Q: What surface of the target does the binder cover?

A: The target is a phage gp6-like head-tail connector protein from Lactobacillales. The modelled site spans helices and neighboring loops, where aromatic and aliphatic side chains lie among charged and polar ones. All structures and binding changes here are computed predictions, not lab measurements.

Q: Here is the target sequence: MESYLKEFKERNQIFHSSDDDSIKEQLNDSFEDIRTLIGDFDPKVYRKGKELVFERTRYVRNEALEYFYPNFQQSIMDASIDISGGEGFGNTP

And here is the starting nanobody: QLQLVESGGGLVQAGGSMRLSCAASRNIRFYDMGWHRQAPGKQRELVAKIFGSRPDYADSVKGRFTISRDNTKNTVYLQMNSLKVEDTAVYYCAAVNVLTDDEYWGQGTQVTVSS

Numbering runs sequentially along each chain, with no antibody scheme. Does L99Q, in CDR3, leave the nanobody's affinity intact?

A: Leu99 has no assignable partners, because the starting design isn't reliably placed on the target. Predicted affinity drops with the swap. The variant's placement is also uncertain, so a need for leucine's nonpolar side chain is only a guess.

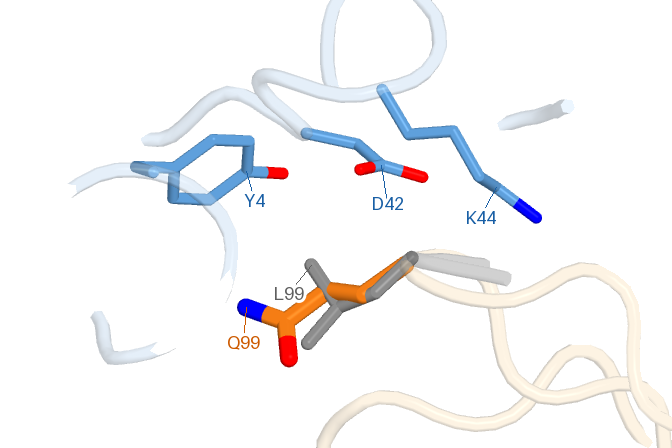
L99Q near target Tyr4, Asp42 and Lys44, with the old binder overlaid on the new pose, the old side chain gray, the new one orange and target residues blue. The close-ups each come from a single predicted structure, whose polar contacts are dashed; the text counts only contacts that most of the models share.

Q: Would R54P, in CDR2, tighten or loosen the grip on the target?

A: Arg54's partners are likewise unknown, and the predicted grip stays about the same. Pro54 makes no consistent contact with the target. The starting design remains the baseline, the design on which each new variant is built.

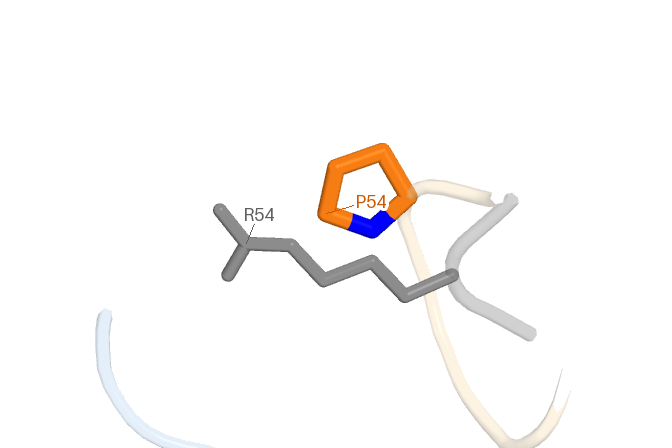
R54P with the old binder overlaid on the new pose, and no target residue near enough to draw.

Q: Assume F51W in CDR2 is introduced with L99K and T100Y in CDR3, all at positions with unresolved contacts. Is binding predicted to drop?

A: Yes, it's predicted to drop. The variant gains aromatic bulk and a positive charge, but has no dependable pose, and the blame can't be divided among the swaps.

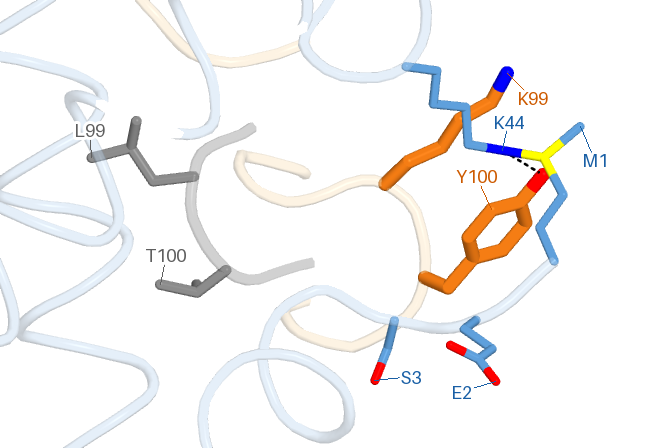
L99K and T100Y near target Met1, Glu2, Ser3 and Lys44, with the old binder overlaid.

Q: Tell me if L99G, which removes that same leucine's side chain, compromises binding.

A: Yes, predicted binding is compromised. Glycine offers less nonpolar surface and makes a loop more flexible. Either could matter, but the pose is too uncertain to tell.

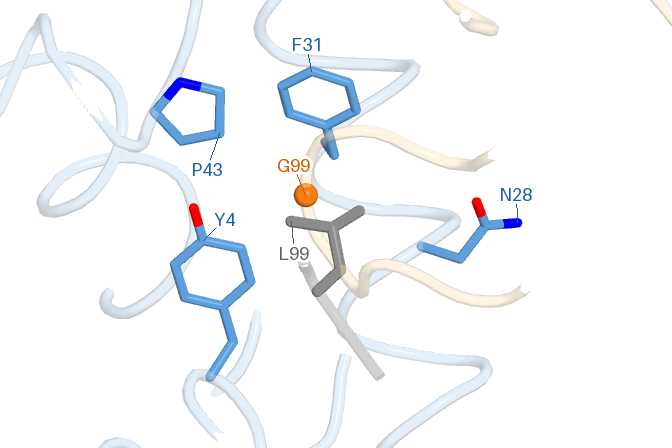
L99G near target Tyr4, Asn28, Phe31 and Pro43.

Q: Which direction does affinity move with F30L, in CDR1, plus L99Y?

A: Neither original residue has known contacts, and computed affinity moves downward. The new side chains can't be placed reliably either. Every variant replacing Leu99 so far fares worse, although F30L may be responsible here.

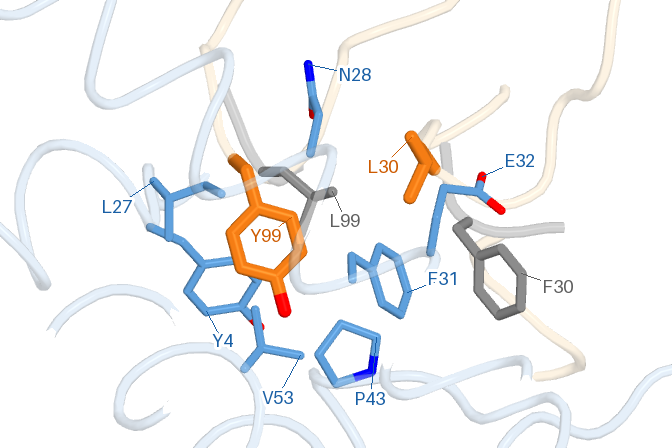
L99Y and F30L near target Tyr4, Leu27, Asn28, Phe31 and Pro43.

Q: Does D32S, at another CDR1 position with unknown partners, leave affinity intact?

A: No, predicted affinity drops. Serine is shorter than aspartate and uncharged, but with no settled pose, contacts can't explain the loss.

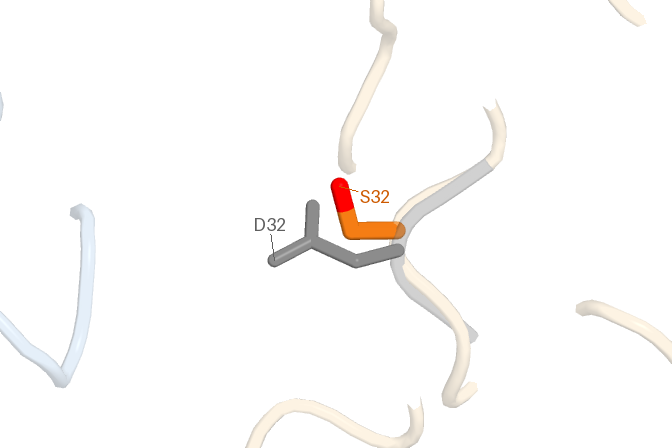
D32S with the old binder overlaid, and no target residue within drawing range.

Q: Would F30I alone tighten or loosen the grip?

A: The nanobody's Phe30 still has no defined partners, and the swap is predicted to loosen the grip. Placement stays uncertain. Isoleucine is also hydrophobic, which suggests that hydrophobicity alone doesn't satisfy this position.

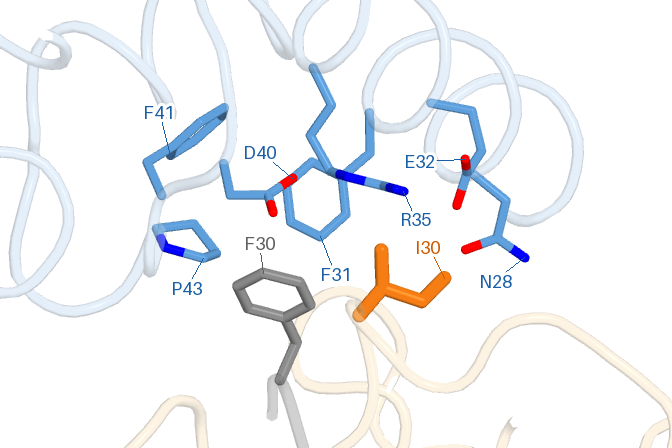
F30I near target Asn28, Phe31, Glu32, Arg35 and Pro43.

Q: Assume G52Y is introduced in CDR2 of the starting design, where the glycine's contacts are unclear. Is binding predicted to drop?

A: No, it's predicted to rise, and this variant becomes the baseline. Tyr52 hydrogen-bonds to the backbone of target Phe41 and rests against target Asp42 and Phe89. A substantial side chain probably gives CDR2 a foothold on these loops that glycine can't provide.

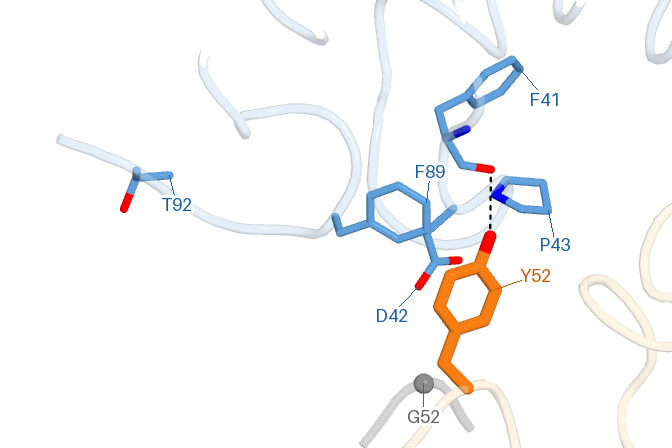
G52Y near target Phe41, Asp42, Pro43 and Phe89.

Q: Tell me if R29G with F30N, both in CDR1, compromises binding.

A: In the baseline, Arg29 forms a salt bridge with target Asp40, while Phe30 lies against target Phe31, Arg35 and Pro43. The pair of swaps strengthens predicted binding, and both are kept.

Gly29 only grazes target Arg35. Asn30 stays against target Phe31 and hydrogen-bonds to target Arg35 and Asn28, including the latter's backbone. The nanobody's CDR2 gains contacts, while its Asp32, Phe51 and Val98 lose target Lys44. Asparagine's amide, which both donates and accepts hydrogen bonds, plausibly suits this polar helix face, though this variant doesn't separate the swaps.

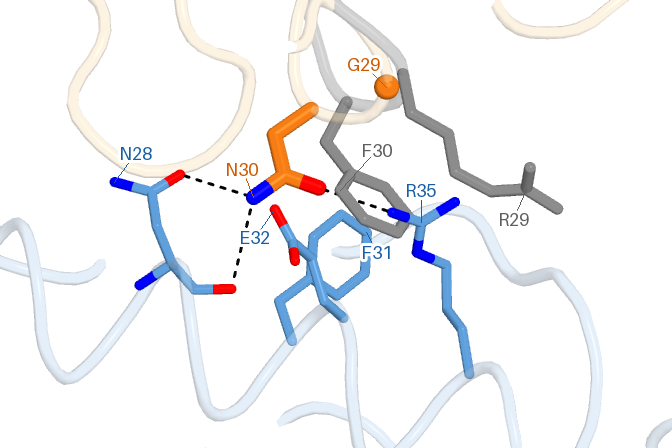
F30N and R29G near target Asn28, Phe31, Glu32 and Arg35, with the old binder overlaid.

Q: Which direction does affinity move with Y52L?

A: Tyr52 now touches target Arg35, Asp40 and Phe89 and retains its bond to the Phe41 backbone. Predicted affinity moves upward with leucine, which joins the baseline.

Leu52 keeps target Asp40 and Phe89, and the neighboring Phe51 shifts from target Asp42 to Phe31. The hydrogen bond appears dispensable, perhaps because a smaller nonpolar side chain lets the loop settle better.

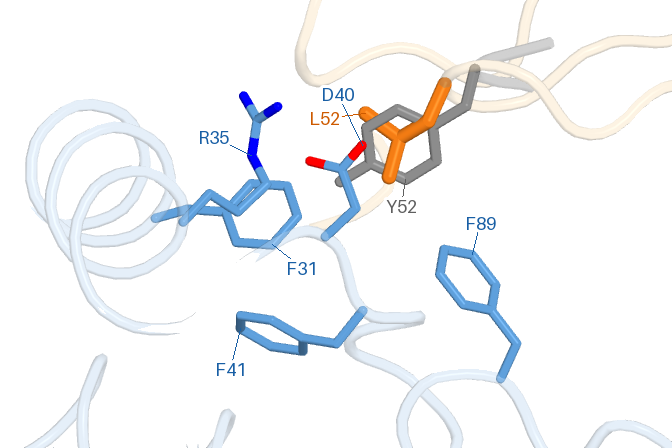
Y52L near target Phe31, Arg35, Asp40, Phe41 and Phe89.

Q: Does combining D32Y, S53G and T100S, one in each CDR, leave affinity intact?

A: Beforehand, Asp32 and Ser53 have no persistent partners, and Thr100 leans on target Lys24. Predicted affinity actually increases by a large margin, and all three swaps carry forward.

Tyr32 lies against target Asp42 and hydrogen-bonds to it, Gly53 makes no lasting contact, and Ser100 still touches target Lys24. Elsewhere in the nanobody, Phe51 regains target Asp42 and Val98 regains target Lys44. Its Leu99 gives up target Asn28 and Pro43 but adds a backbone-to-backbone hydrogen bond with target Leu5. Trading a negative charge for a hydrogen-bond donor near an aspartate may help, as may a reseated CDR3, but the gain belongs to the set.

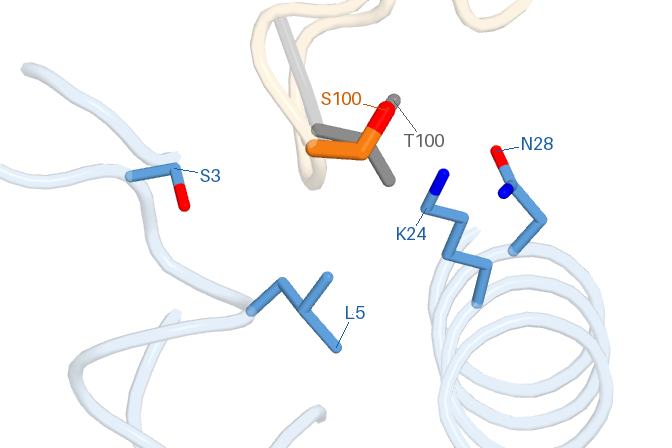
T100S near target Ser3, Leu5, Lys24 and Asn28.

Q: Would L52G and R54H in CDR2, with N97E in CDR3, tighten or loosen the grip?

A: Leu52 now contacts target Arg35, Asp40 and Phe89. Arg54 also meets target Phe89, and Asn97 hydrogen-bonds to target Asn28. The modelled grip loosens sharply, so the baseline stands.

His54 and Glu97 keep their predecessors' partners, but Gly52 hardly reaches target Asp40 and Phe89, and the backbone bond to target Leu5 disappears. Lost leucine packing is a plausible cause, though the other swaps may contribute.

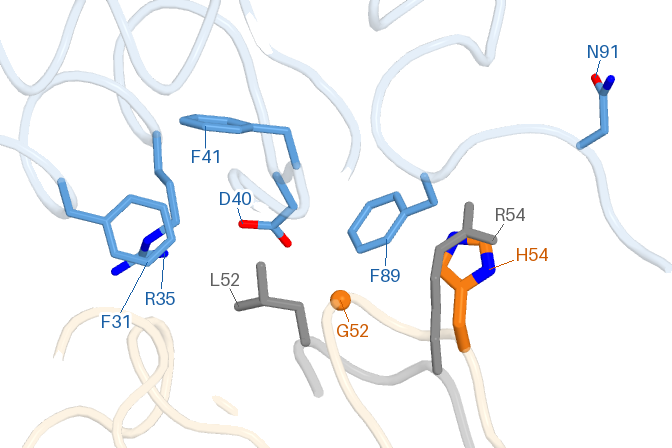
L52G and R54H near target Arg35, Asp40, Phe41 and Phe89.

Q: Assume S100Q and D101Y are introduced in CDR3. Is binding predicted to drop?

A: Ser100 sits against target Lys24, while Asp101 touches target Ser3 and forms a salt bridge with target Lys44. Yes, binding is predicted to drop steeply.

Gln100 keeps its lysine contact and bonds to the backbone of target Leu5. Tyr101 spreads over target Met1, Glu2, Ser3 and Lys44, but can't form the salt bridge, and the nanobody's Asn97 loses its hydrogen bond. The added contacts apparently don't make up for lost charge pairing, extra bulk at position 100, or both.

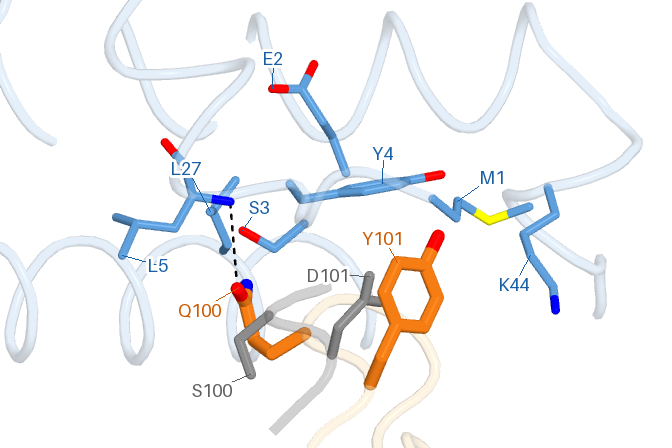
D101Y and S100Q near target Met1, Glu2, Ser3, Leu5 and Lys44.

Q: Tell me if N30F compromises binding. It restores phenylalanine where asparagine bonds to target Asn28 and Arg35 and touches Phe31.

A: Yes, predicted binding is severely compromised. Phe30 lies against target Asn28, Phe31 and Glu32 with none of those hydrogen bonds, and the nanobody's Asn97 also loses its bond. This single swap shows that Asn30 matters in the baseline, probably because a ring can't satisfy its polar partners.

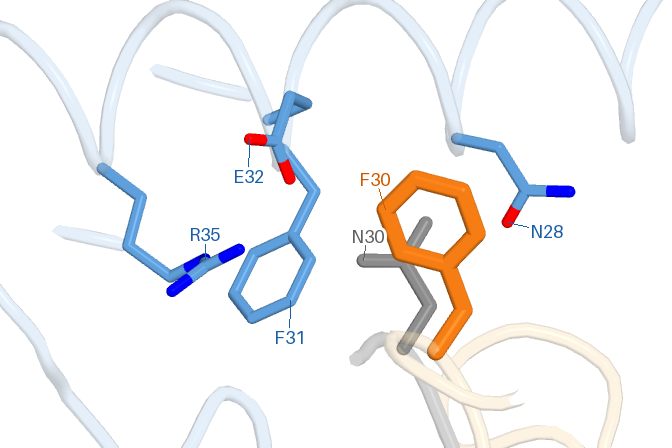
N30F near target Asn28, Phe31, Glu32 and Arg35.

Q: Which direction does affinity move with L52S, replacing the leucine that meets target Arg35, Asp40 and Phe89?

A: Far downward, in the prediction. Ser52 hydrogen-bonds to target Asp40 and still touches Phe89, but no longer reaches Arg35. Since leucine outperforms both serine and tyrosine, nonpolar bulk of a suitable size seems to count for more here than a hydrogen bond.

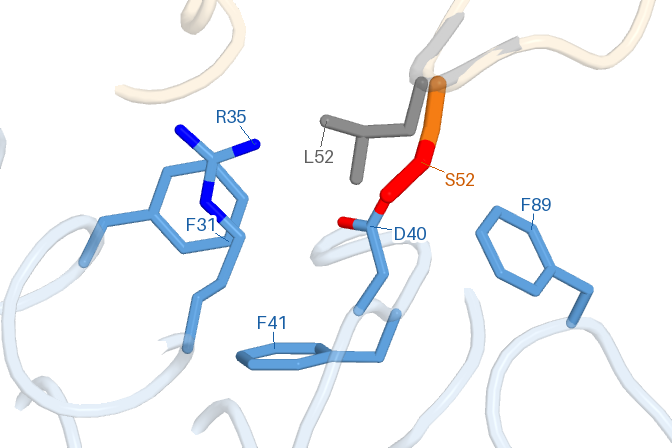
L52S near target Phe31, Arg35, Asp40, Phe41 and Phe89.

Q: Does S100T, which puts threonine back where serine touches target Lys24, leave affinity intact?

A: No, predicted affinity drops greatly. Thr100 touches the same lysine, so its own contacts don't explain the result. Elsewhere, the nanobody's Tyr32 loses its packing against target Asp42, and its Val98 loses target Lys44. Threonine's extra methyl group, branching close to the backbone, may alter how CDR3 sits.

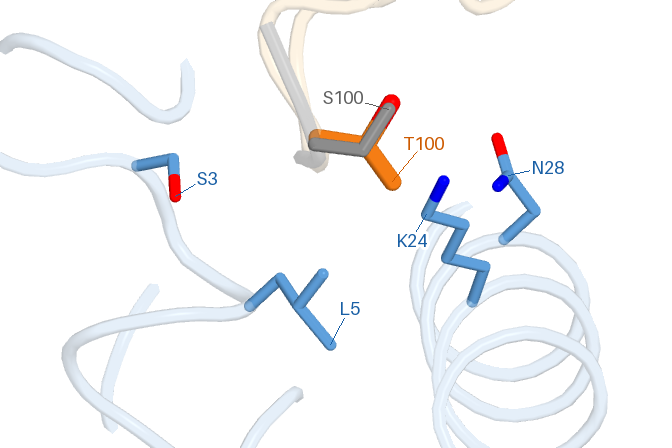
S100T near target Ser3, Leu5, Lys24 and Asn28.

Q: Would N97S, shortening the residue that bonds to target Asn28, tighten or loosen the grip?

A: It's expected to loosen it considerably. Ser97 finds no stable partner, and the nanobody's Val98 again loses target Lys44. Serine can form hydrogen bonds, but is probably too short to make this one.

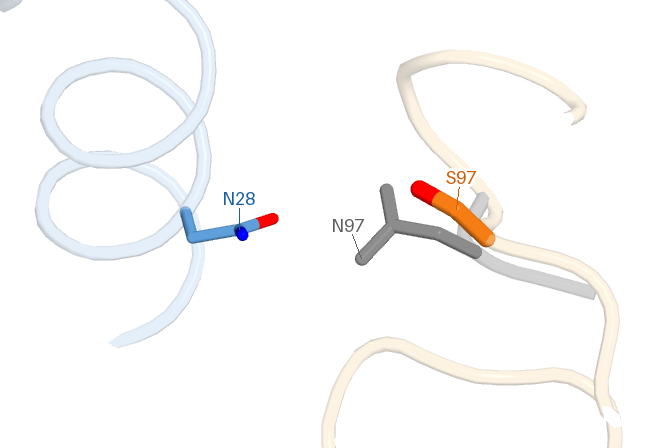
N97S near target Asn28.

Q: Assume V98W and D102N are introduced in CDR3. Is binding predicted to drop?

A: Val98 nestles against target Phe31, Pro43 and Lys44, and Asp102 forms a salt bridge with target Lys24. Yes, a large drop is predicted.

Trp98 reaches target Tyr4, Leu27, Phe31, Pro43 and Val53 and hydrogen-bonds to Asn28, while Asn102 has no regular partner. The nanobody's Asn97 loses its bond to target Asn28, and its Asn30 loses the bond to that residue's backbone. The large ring may disturb this network, the missing salt bridge may be costly, or both.

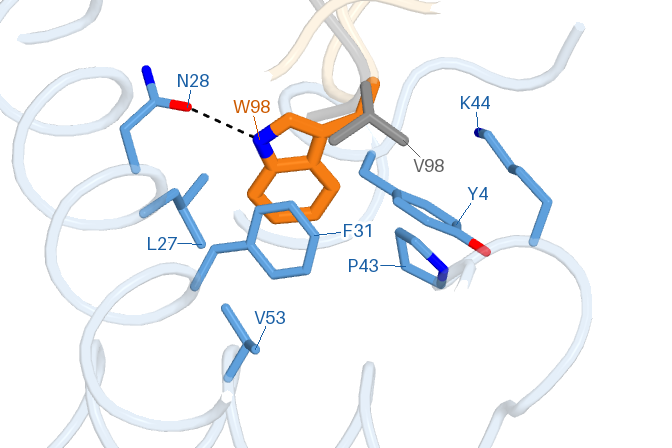
V98W near target Tyr4, Leu27, Asn28, Phe31, Pro43 and Val53.

Q: Which design comes out best overall?

A: The one carrying R29G, F30N, D32Y, G52L, S53G and T100S. Its predicted binding is far better than the starting design's, and its interface is modelled with confidence.

Its sequence is: QLQLVESGGGLVQAGGSMRLSCAASRNIGNYYMGWHRQAPGKQRELVAKIFLGRPDYADSVKGRFTISRDNTKNTVYLQMNSLKVEDTAVYYCAAVNVLSDDEYWGQGTQVTVSS

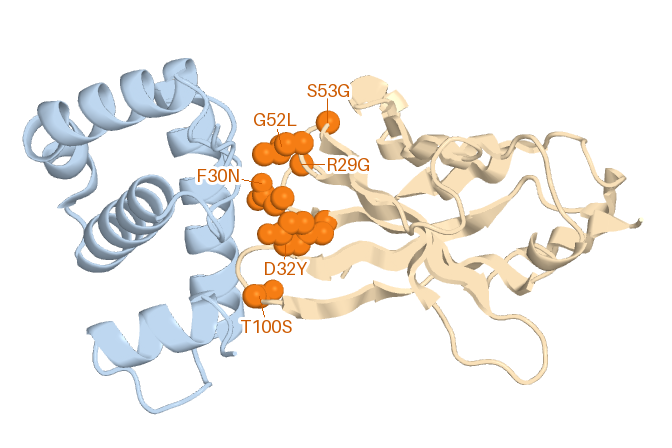
The whole final complex, with the target pale blue, the binder pale orange and side chains that differ from the start as orange spheres.

Q: What does this target want from a binder?

A: The predictions favor a nonpolar center surrounded by well-placed polar groups. The nanobody's Phe51, Val98 and Leu99 gather around target Phe31, and Leu99 also pairs its backbone with target Tyr4 and Leu5. At binder position 52, they favor a medium-sized hydrophobic side chain, leucine, against target Arg35, Asp40 and Phe89.

Around that center, they favor asparagines at binder positions 30 and 97, both bonding to target Asn28, and a small serine at 100. Single swaps support each of those choices. Tyr32 facing target Asp42, and Asp101 and Asp102 pairing with target Lys44 and Lys24, also look useful, though that evidence comes from combined swaps.

The predictions disfavor shrinking binder positions 52 or 97, restoring phenylalanine at 30 or enlarging 100. Replacing Leu99 fares poorly in the starting design, as do the later variants that add CDR3 bulk while removing an acidic side chain. Touching more of the target doesn't by itself improve predicted binding, so a larger residue is best judged alongside the hydrogen bonds and salt bridges it may displace.